# Interface mutations in an antibody Fv designed against a RelE/ParE family toxin

The starting design is an antibody Fv that sits across a helical face and a neighbouring strand of a type II toxin-antitoxin system RelE/ParE family toxin from Bacteroidota.

Target sequence: MTNGYKILWTDFALGELEKTIEYLQENWTDRELRNLAWAIEETLNLLSHNPNLFQASEIKKEIRRVIVANHNTLYYRVNDNTIEILSFFSNRQSPKKRKLK

Starting design: VH: QVQLVQSGAEVKKPGASVKVSCKASGYTFTNYYIHWVRQAPGQGLEWVGWINPDFGTKFYAQKFRGRVTMTRDTSISTAYMELSRLRSDDTAVYYCARAPISSELFPYDFDPWGRGTLVTVSS VL: QAVLTQPPSVSGAPGQRVTISCTGSSSNIGLGYAVHWYQQLPGTAPKLLIYENNKRPSGVPDRFSGSKSGTSASLAITGLQAEDEADYYCQSFDGAPIFVVFGGGTQLTVL

This is the structural model for those sequences.
């Protein structure tokens, strides 16, 4: 039994993560892909125990963001006892085109 | 009622390609991953990769990258796996299997499996 | 060869208890990833037997049970029956949840 928040990915955020991994598999080694996945898991563990740890996003006060493995931004929202992952965006793409759903 | 129906056995020569189909029924095709797993005669299970039928995104085991292509046609609830530049050691039964697309990323449990498609590569 | 190590074969008499081990490492089971088990009867596709370490799908008898500890998992079959003669595979993830791995398989013979 843990006091951690439940992590839920929206379909949009899951799709963004999968597209990033699909793109990277052509150019990255399995080691690099594992390192990215580890960074994501570590971030989610931190969030599950400290949901307000990271800063509010420039988009809305209720939406927070965290940079994962230097080039990726994870956007989330805290609801009751859950953390909703709203977007996973690679900073290699233009931040000006970020849209949350 | 949930089932995966695979295409029939294939006999191929070295250097050819094969495309195996996996038709889903009894559930919403786009809500579940399709994984591909092969089994050479008398050998264990070897994971090939997955496709998310909703987005069309795919990820392959490193051994198969460059030779495998996974696709799907959502209008007929069918996933495909194509393996090119076939060799005799590609002789195996190729299974498709369904796994949940979870809002929590763990774990993948495969249920159901297709009956398998035997691909024989011989000269 | 196989990332997860299983004994190649095990045997038991009807009514007995057998266990099948699944040995991983700190990069897979030891990271806390779930272990699933599949039964493959001769000439058939694998069938989900145990999921999430110790849960049984509907229709799987309670004489099948699973456990996980440290870097290893175990499948136990009590009250062994002739129809249990099959190949058994464990499954987990290695390094990250997008990398599926299987054990090498265990052939169970009922004597």
């Amino acid at each position: 039994m843990t006091n951690g928040y439940k992590i839920l990915w929206t379909d949009f955020a899951l799709g963004e993560l999968e597209k990033t991994i699909e793109y990277l598999q052509e150019n990255w080694t399995d080691r690099e892909l594992r390192n990215l996945a580890w960074a994501i898991e570590e971030t989610l563990n931190l969030l599950s125990h400290n949901p307000n740890l990271f800063q509010a996003s420039e988009i809305k006060k209720e939406i927070r963001r965290v940079i994962v493995a230097n080039h990726n931004t994870l956007y989330y929202r805290v609801n009751d006892n859950t953390i909703e992952i709203l977007s996973f965006f690679s900073n290699r793409q233009s931040p000006k085109k970020r849209k949350l759903k | 009622q949930v089932q995966l129906v695979q295409s029939g056995a294939e006999v191929k020569k070295p250097g050819a390609s094969v495309k195996v189909s996996c038709k889903a029924s009894g559930y919403t095709f786009t809500n579940y991953y399709i994984h591909w797993v092969r089994q050479a005669p008398g050998q264990g299970l070897e994971w090939v990769g997955w496709i998310n039928p909703d987005f069309g995104t795919k990820f392959y085991a490193q051994k198969f990258r460059g030779r495998v292509t996974m696709t799907r046609d959502t209008s007929i609830s069918t996933a495909y796996m194509e393996l090119s530049r076939l060799r005799s050691d590609d002789t195996a039964v190729y299974y498709c299997a369904r796994a949940p697309i979870s809002s929590e990323l763990f774990p993948y449990d495969f249920d159901p499996w297709g009956r398998g498609t035997l691909v024989t590569v011989s000269s | 060869q196989a990332v997860l190590t299983q004994p190649p074969s095990v045997s038991g008499a009807p009514g007995q208890r057998v266990t099948i081990s699944c040995t991983g490492s700190s990069s897979n089971i030891g990271l806390g990833y779930a272990v699933h088990w599949y039964q493959q009867l001769p000439g058939t596709a694998p069938k989900l037997l145990i999921y999430e370490n110790n849960k049984r799908p509907s229709g799987v008898p309670d004489r099948f049970s699973g456990s996980k500890s440290g870097t290893s998992a175990s499948l136990a079959i009590t009250g062994l029956q002739a129809e249990d003669e099959a190949d058994y595979y464990c499954q987990s993830f290695d390094g990250a949840p997008i990398f599926v791995v299987f054990g090498g398989g265990t052939q169970l013979t009922v004597l």

HC and LC denote the binder's heavy and light chains, each numbered sequentially rather than by an antibody scheme. CDR-H1 and CDR-H2 gather around target Glu18, CDR-H3 reaches the strand bearing target Lys6 and Trp9, and the LC mainly faces the helix from target Leu33 to Glu41. All structures and binding outcomes are computational estimates, and none has been measured. Each mutant is made from and compared with the current lead, initially the starting design.

(1) The first mutant is HC Tyr33Trp/LC Gly95Arg. HC Tyr33 lies against target Glu18 and hydrogen-bonds to it, while the LC Gly95 backbone bonds to target Trp38. Predicted binding is much weaker, and the mutant cannot be placed reliably on the target. Loss of the tyrosine hydroxyl or crowding by either larger side chain could be responsible.

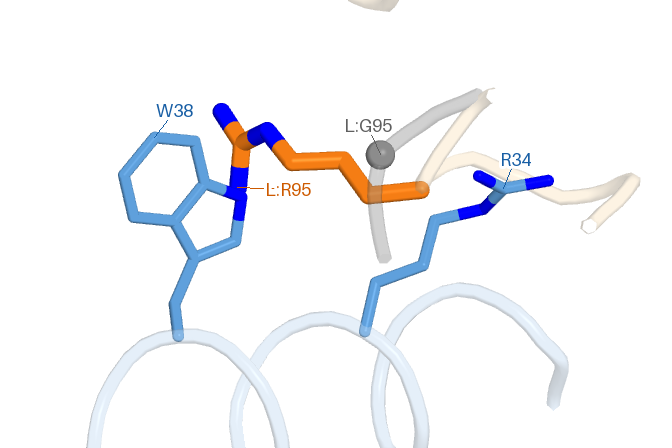
LC Gly95Arg is overlaid on the earlier pose near target Arg34 and Trp38, with the old residue gray, the new one orange and the target blue. The close-ups each come from a single predicted structure, whose polar contacts are dashed; some don't hold up in repeat predictions, and the text doesn't count them.

(2) LC Pro97Ser replaces a CDR-L3 proline that only grazes target Glu41. The mutation is predicted to strengthen binding and is carried forward. Serine makes no lasting contact itself, but HC Leu105 and Phe106 now meet target Leu17 and Glu18, respectively, and HC Gln62 hydrogen-bonds to target Asp30. HC Lys58 and LC Asp94 lose backbone hydrogen bonds. Releasing the proline's constraint may let the Fv settle differently.

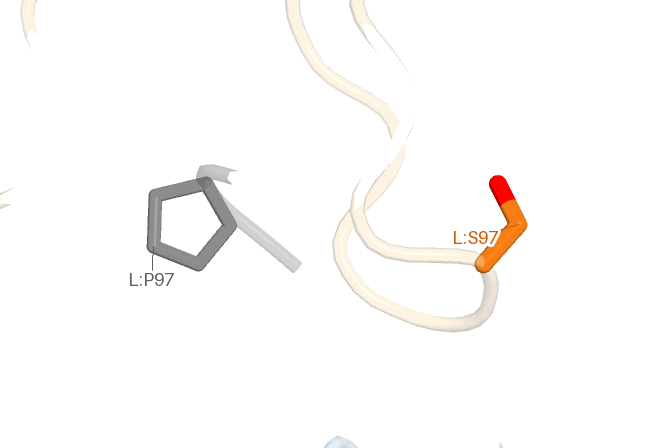
LC Pro97Ser is shown with the old binder overlaid on the new pose and no target residue close enough to draw.

(3) HC Asp54Lys/LC Phe99Tyr alters CDR-H2 and CDR-L3 residues that have no stable target contact in the current lead. This mutant is predicted to bind better, and both mutations are kept. HC Lys54 forms a salt bridge with target Asp11, LC Tyr99 brushes target Asp30, and HC Phe55 gains contact with target Leu14. A positive charge and a hydroxyl each plausibly suit an acidic neighbour, although their contributions cannot be separated.

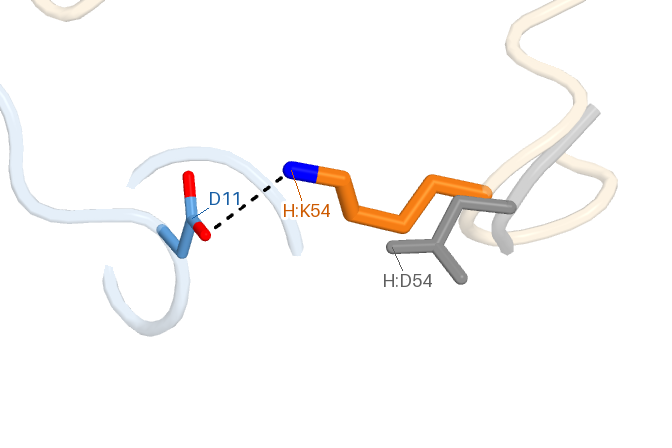
HC Asp54Lys is shown with target Asp11.

(4) HC Ile101Val/Ser103Tyr changes CDR-H3, where Ile101 lightly touches target Leu14, and Ser103 rests on target Leu8 and pairs backbone to backbone with target Trp9. The modelled interaction gets weaker. HC Tyr103 keeps the Leu8 contact but loses the backbone hydrogen bond, and HC Val101 makes no persistent contact. The bulky ring may disturb pairing with the strand, though the valine could also contribute.

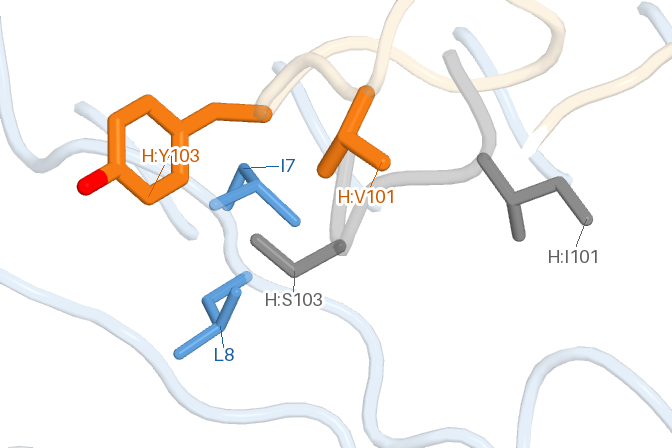
HC Ile101Val/Ser103Tyr appears with target Ile7 and Leu8, the old binder overlaid on the new pose.

(5) HC Phe59Thr removes a CDR-H2 ring that packs against target Ile21, Gln25 and Leu33. The mutation is expected to reduce affinity. Threonine only skims target Ile21 and Gln25, and is probably too short and polar to cover this largely hydrophobic patch.

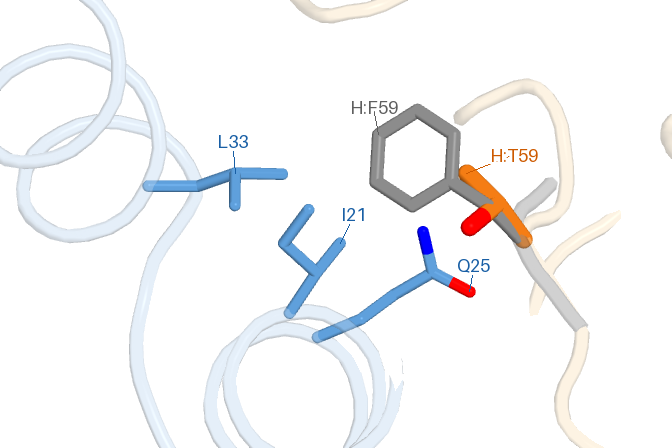
HC Phe59Thr is shown beside target Ile21, Gln25 and Leu33.

(6) In HC Phe55Ser/LC Ile98Phe, the outgoing CDR-H2 phenylalanine contacts target Asp11, Leu14 and Gly15, and the CDR-L3 isoleucine contacts target Ile21. Predicted binding is stronger, making this mutant the current lead. LC Phe98 spans target Ile21, Leu33 and Ala37, while HC Ser55 just reaches target Glu18. HC Lys58 gains a backbone hydrogen bond to target Glu22 and a salt bridge to Glu26, but HC Lys54 loses its bridge. Fuller coverage of the hydrophobic patch is a likely benefit, although neither mutation is tested alone.

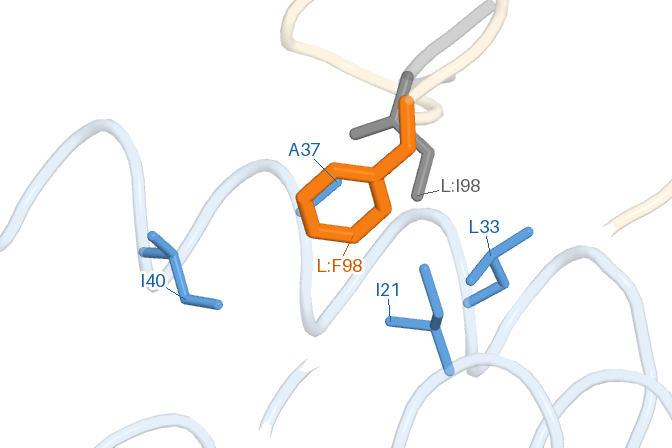
LC Ile98Phe is shown with target Ile21, Leu33, Ala37 and Ile40.

(7) HC Ser55Gly removes the small side chain at the edge of target Glu18. This is predicted to weaken binding. Glycine makes no stable contact, HC Thr57 trades packing against target Glu18 for a hydrogen bond, and the bridge from HC Lys58 to target Glu26 disappears. Extra flexibility may unsettle CDR-H2.

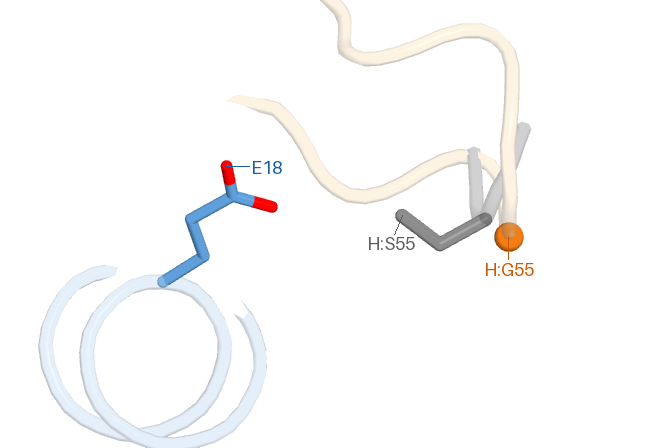
HC Ser55Gly is shown near target Glu18.

(8) HC Phe59Asp/LC Ser97Asp replaces the ring covering target Ile21, Gln25 and Leu33, along with a serine that now lies against target Arg34. The mutant is predicted to bind far worse, and no dependable bound arrangement emerges. As threonine is also unfavourable at HC position 59, a charge on that hydrophobic patch is a likely cause. The LC mutation's share is unknown.

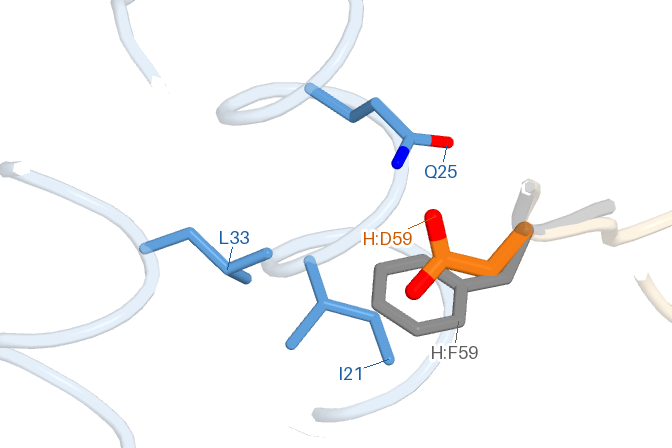
HC Phe59Asp is overlaid on the earlier pose with target Ile21, Gln25 and Leu33.

(9) HC Leu105Tyr/LC Tyr99Lys changes a CDR-H3 leucine seated on target Trp9 and Leu17, and a tyrosine that now hydrogen-bonds to target Asp30 and touches Leu33. The modelled interaction gets much weaker. HC Tyr105 retains the leucine's contacts, adds target Ile40 and Leu44, and hydrogen-bonds to Glu41. However, LC Lys99 disengages, and HC Lys58 loses its bridges to target Glu22 and Glu26. These losses may outweigh the gains, or the larger ring may shift the interface unfavourably.

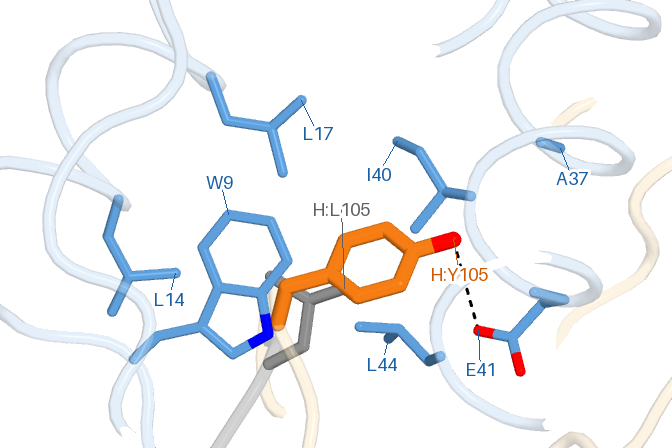
HC Leu105Tyr is shown among target residues including Trp9, Leu17, Ile40, Glu41 and Leu44.

(10) HC Tyr33Leu/Ser103Trp alters the tyrosine bonded to target Glu18 and the serine paired with the backbone of target Trp9. The combination is expected to reduce affinity sharply. Its placement is too uncertain to assign contacts, but a leucine side chain cannot hydrogen-bond, and tryptophan may crowd the strand.

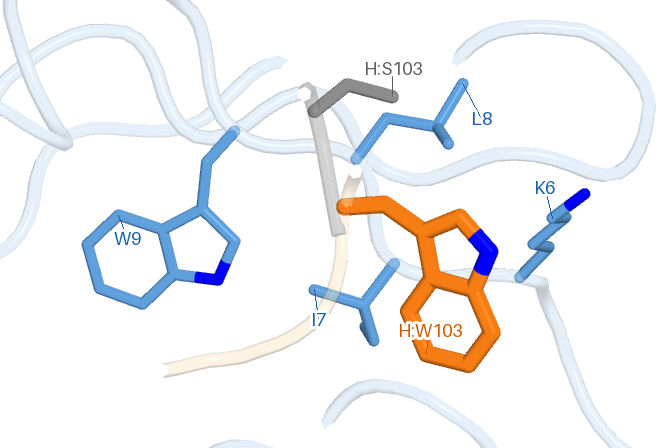
HC Ser103Trp is overlaid on the earlier pose beside target Lys6, Ile7, Leu8 and Trp9.

(11) HC Ser55Asn/LC Ser97Met enlarges the serines that graze target Glu18 and rest on target Arg34, respectively. Predicted binding is far weaker. HC Asn55 gains a hydrogen bond to target Glu18, but LC Met97 only skims target Leu33 and Ala37, and LC Tyr99 loses its hold on target Asp30 and Leu33. Methionine may displace CDR-L3, though the contacts do not fully explain so large a drop.

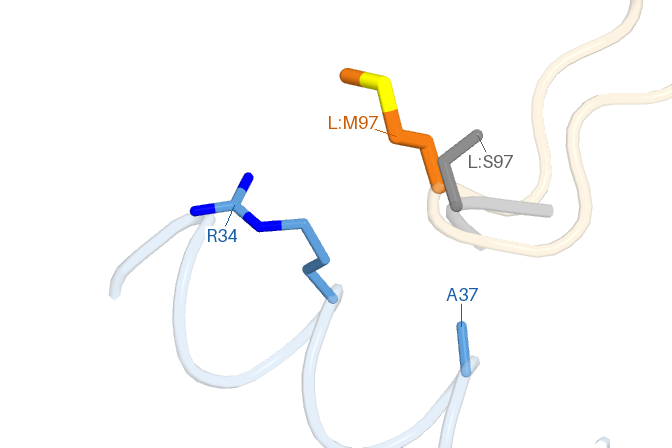
LC Ser97Met is shown with target Arg34 and Ala37.

(12) HC Ser102Val/Ser103Leu replaces adjacent CDR-H3 serines, the first in marginal contact with target Leu14 and the second against target Leu8 and Trp9. These mutations are predicted to weaken binding greatly, and the bound geometry is uncertain. Branched, nonpolar side chains may obstruct the close approach needed for backbone pairing.

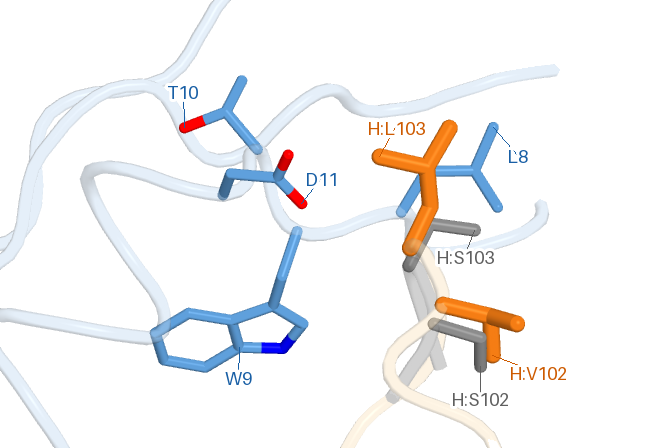
HC Ser102Val/Ser103Leu is shown along target Leu8, Trp9, Thr10 and Asp11.

(13) LC Leu31Ile reshapes a CDR-L1 side chain that contacts target Trp38 and Glu41. The mutant is predicted to bind worse. Isoleucine keeps only the Glu41 contact, and LC Ala96 also parts from target Trp38. Branching nearer the backbone probably fits less well against the indole ring.

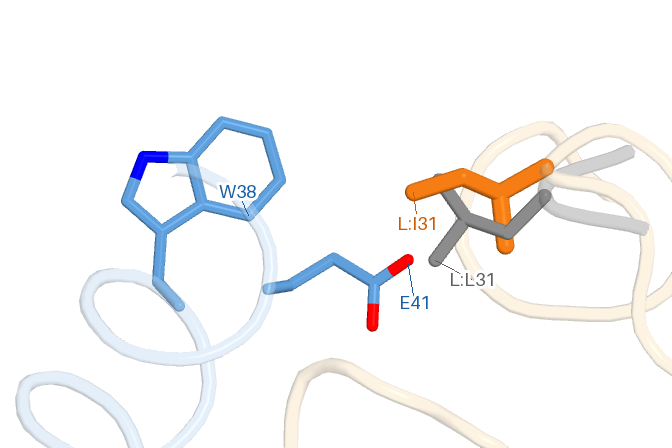
LC Leu31Ile is shown with target Trp38 and Glu41.

(14) HC Leu105Thr shortens the side chain resting on target Trp9 and Leu17. The modelled interaction gets far weaker. Threonine holds no lasting contact, and neighbouring HC Phe106 comes away from target Leu17, Glu18 and Ile21. The leucine therefore appears to anchor this part of CDR-H3.

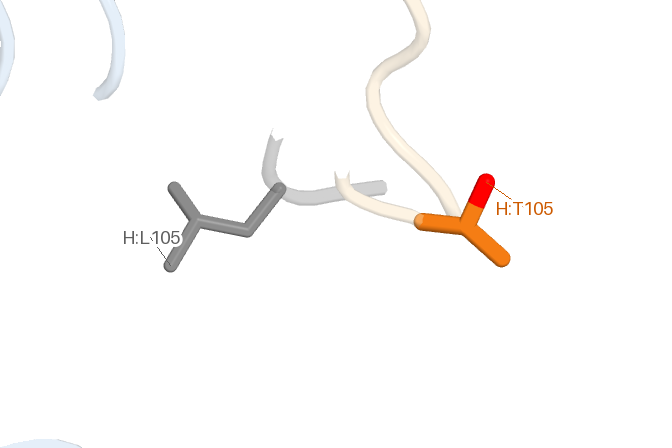
HC Leu105Thr is shown with the old binder overlaid on the new pose and no target residue within drawing range.

(15) HC Leu105Arg puts a long, charged residue in place of the same leucine on target Trp9 and Leu17. Predicted binding is essentially unchanged, and the current lead keeps leucine. Arginine preserves the packing and adds a salt bridge to target Glu41. Its aliphatic stem probably stands in for leucine, while the cost of partly burying a charge may offset the bridge.

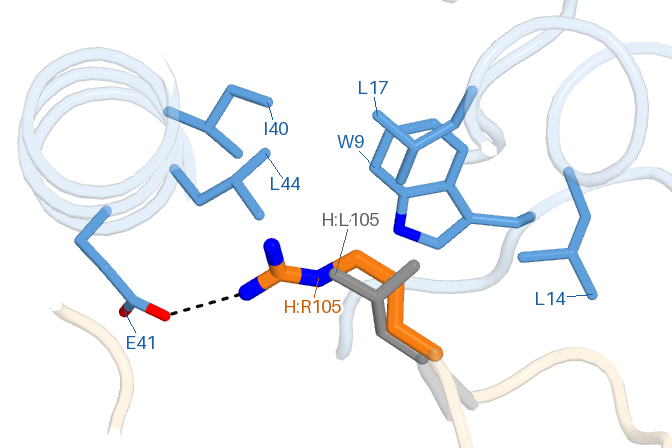
HC Leu105Arg is shown among target residues including Trp9, Leu17 and Glu41.

(16) HC Trp50Asn/Ser103Leu exchanges a CDR-H2 ring lying against target Glu18 and the serine beside target Leu8 and Trp9. This mutant is predicted to bind much worse and yields no trustworthy complex. Lost packing around Glu18, added bulk at the strand, or both could account for this.

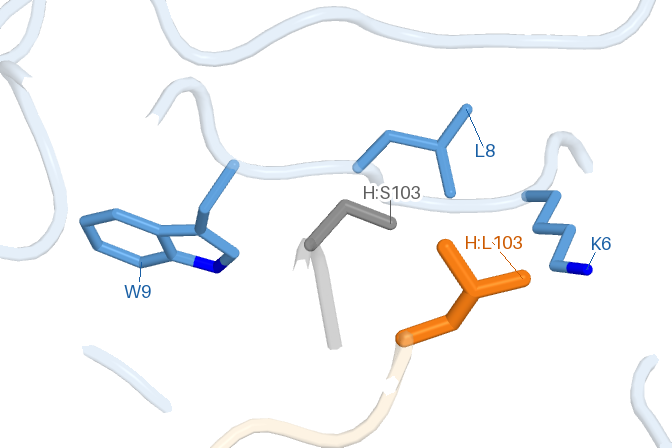
HC Ser103Leu is overlaid on the earlier pose with target Lys6, Leu8 and Trp9.

(17) HC Phe106Lys/LC Asp94Glu replaces a CDR-H3 ring spanning target Leu14, Leu17, Glu18 and Ile21, and a CDR-L3 aspartate that just reaches target Arg34. The pair is expected to reduce affinity. Neither new residue engages the target consistently, and LC Leu31 loses contact with target Trp38. Removing aromatic cover from the helix seems the likelier cause, but it is not isolated.

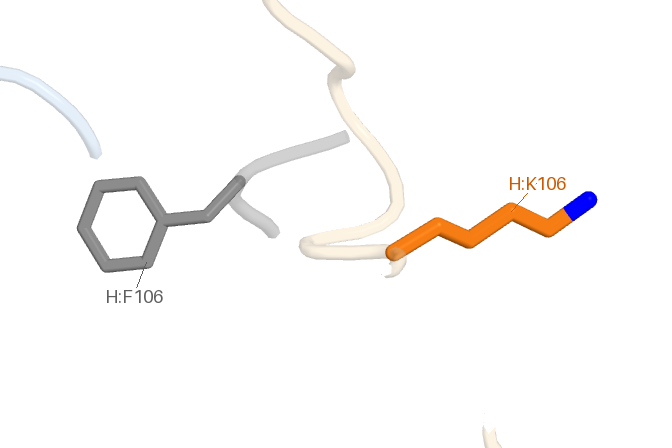
HC Phe106Lys is shown with the old binder overlaid on the new pose and no target residue near enough to include.

The best design overall is mutant 6, which carries HC Asp54Lys/Phe55Ser and LC Pro97Ser/Ile98Phe/Phe99Tyr. It is predicted to bind far better than the starting design, and its interface is modelled with confidence.

Final design: VH: QVQLVQSGAEVKKPGASVKVSCKASGYTFTNYYIHWVRQAPGQGLEWVGWINPKSGTKFYAQKFRGRVTMTRDTSISTAYMELSRLRSDDTAVYYCARAPISSELFPYDFDPWGRGTLVTVSS VL: QAVLTQPPSVSGAPGQRVTISCTGSSSNIGLGYAVHWYQQLPGTAPKLLIYENNKRPSGVPDRFSGSKSGTSASLAITGLQAEDEADYYCQSFDGASFYVVFGGGTQLTVL

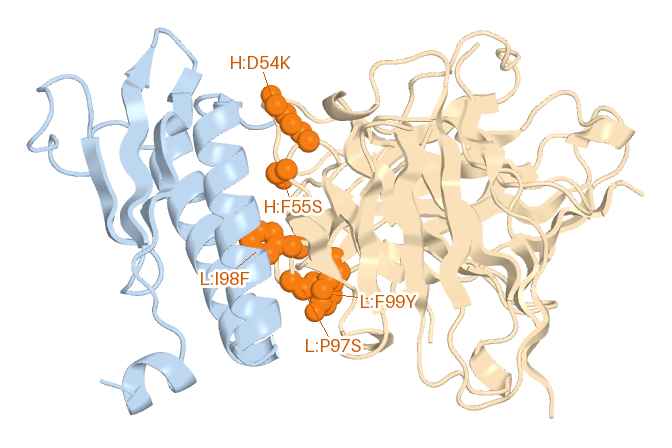
The final complex shows the target in pale blue, the binder in pale orange and side chains that differ from the start as orange spheres.

Against this target, the predictions favor well-fitted hydrophobic cover of the helices. Aromatic rings at HC 59, HC 106 and LC 98 surround target Ile21, and leucine suits LC 31 beside target Trp38. HC 105 appears to need an aliphatic stretch long enough to reach target Trp9 and Leu17, which leucine or arginine supplies.

The favored polar contacts centre on target Glu18, which takes hydrogen bonds from HC Tyr33 and Asn52 and is flanked by HC Trp50. Further out, HC Lys58 pairs with target Glu22 and Glu26, HC Glu104 with target Lys6, LC Tyr99 with target Asp30, and LC Tyr33 with target Glu41. Serine is the preferred residue among those tried at HC 55, LC 97 and HC 103, where the backbone pairs with target Trp9.

The predictions disfavor threonine at HC 59 or HC 105, glycine at HC 55 and isoleucine at LC 31. Paired mutations also argue, less directly, against bulk at HC 103, charge at HC 59 or HC 106, and replacing HC Tyr33 or Trp50. Extra contacts at one position do not ensure stronger predicted binding when others are lost elsewhere.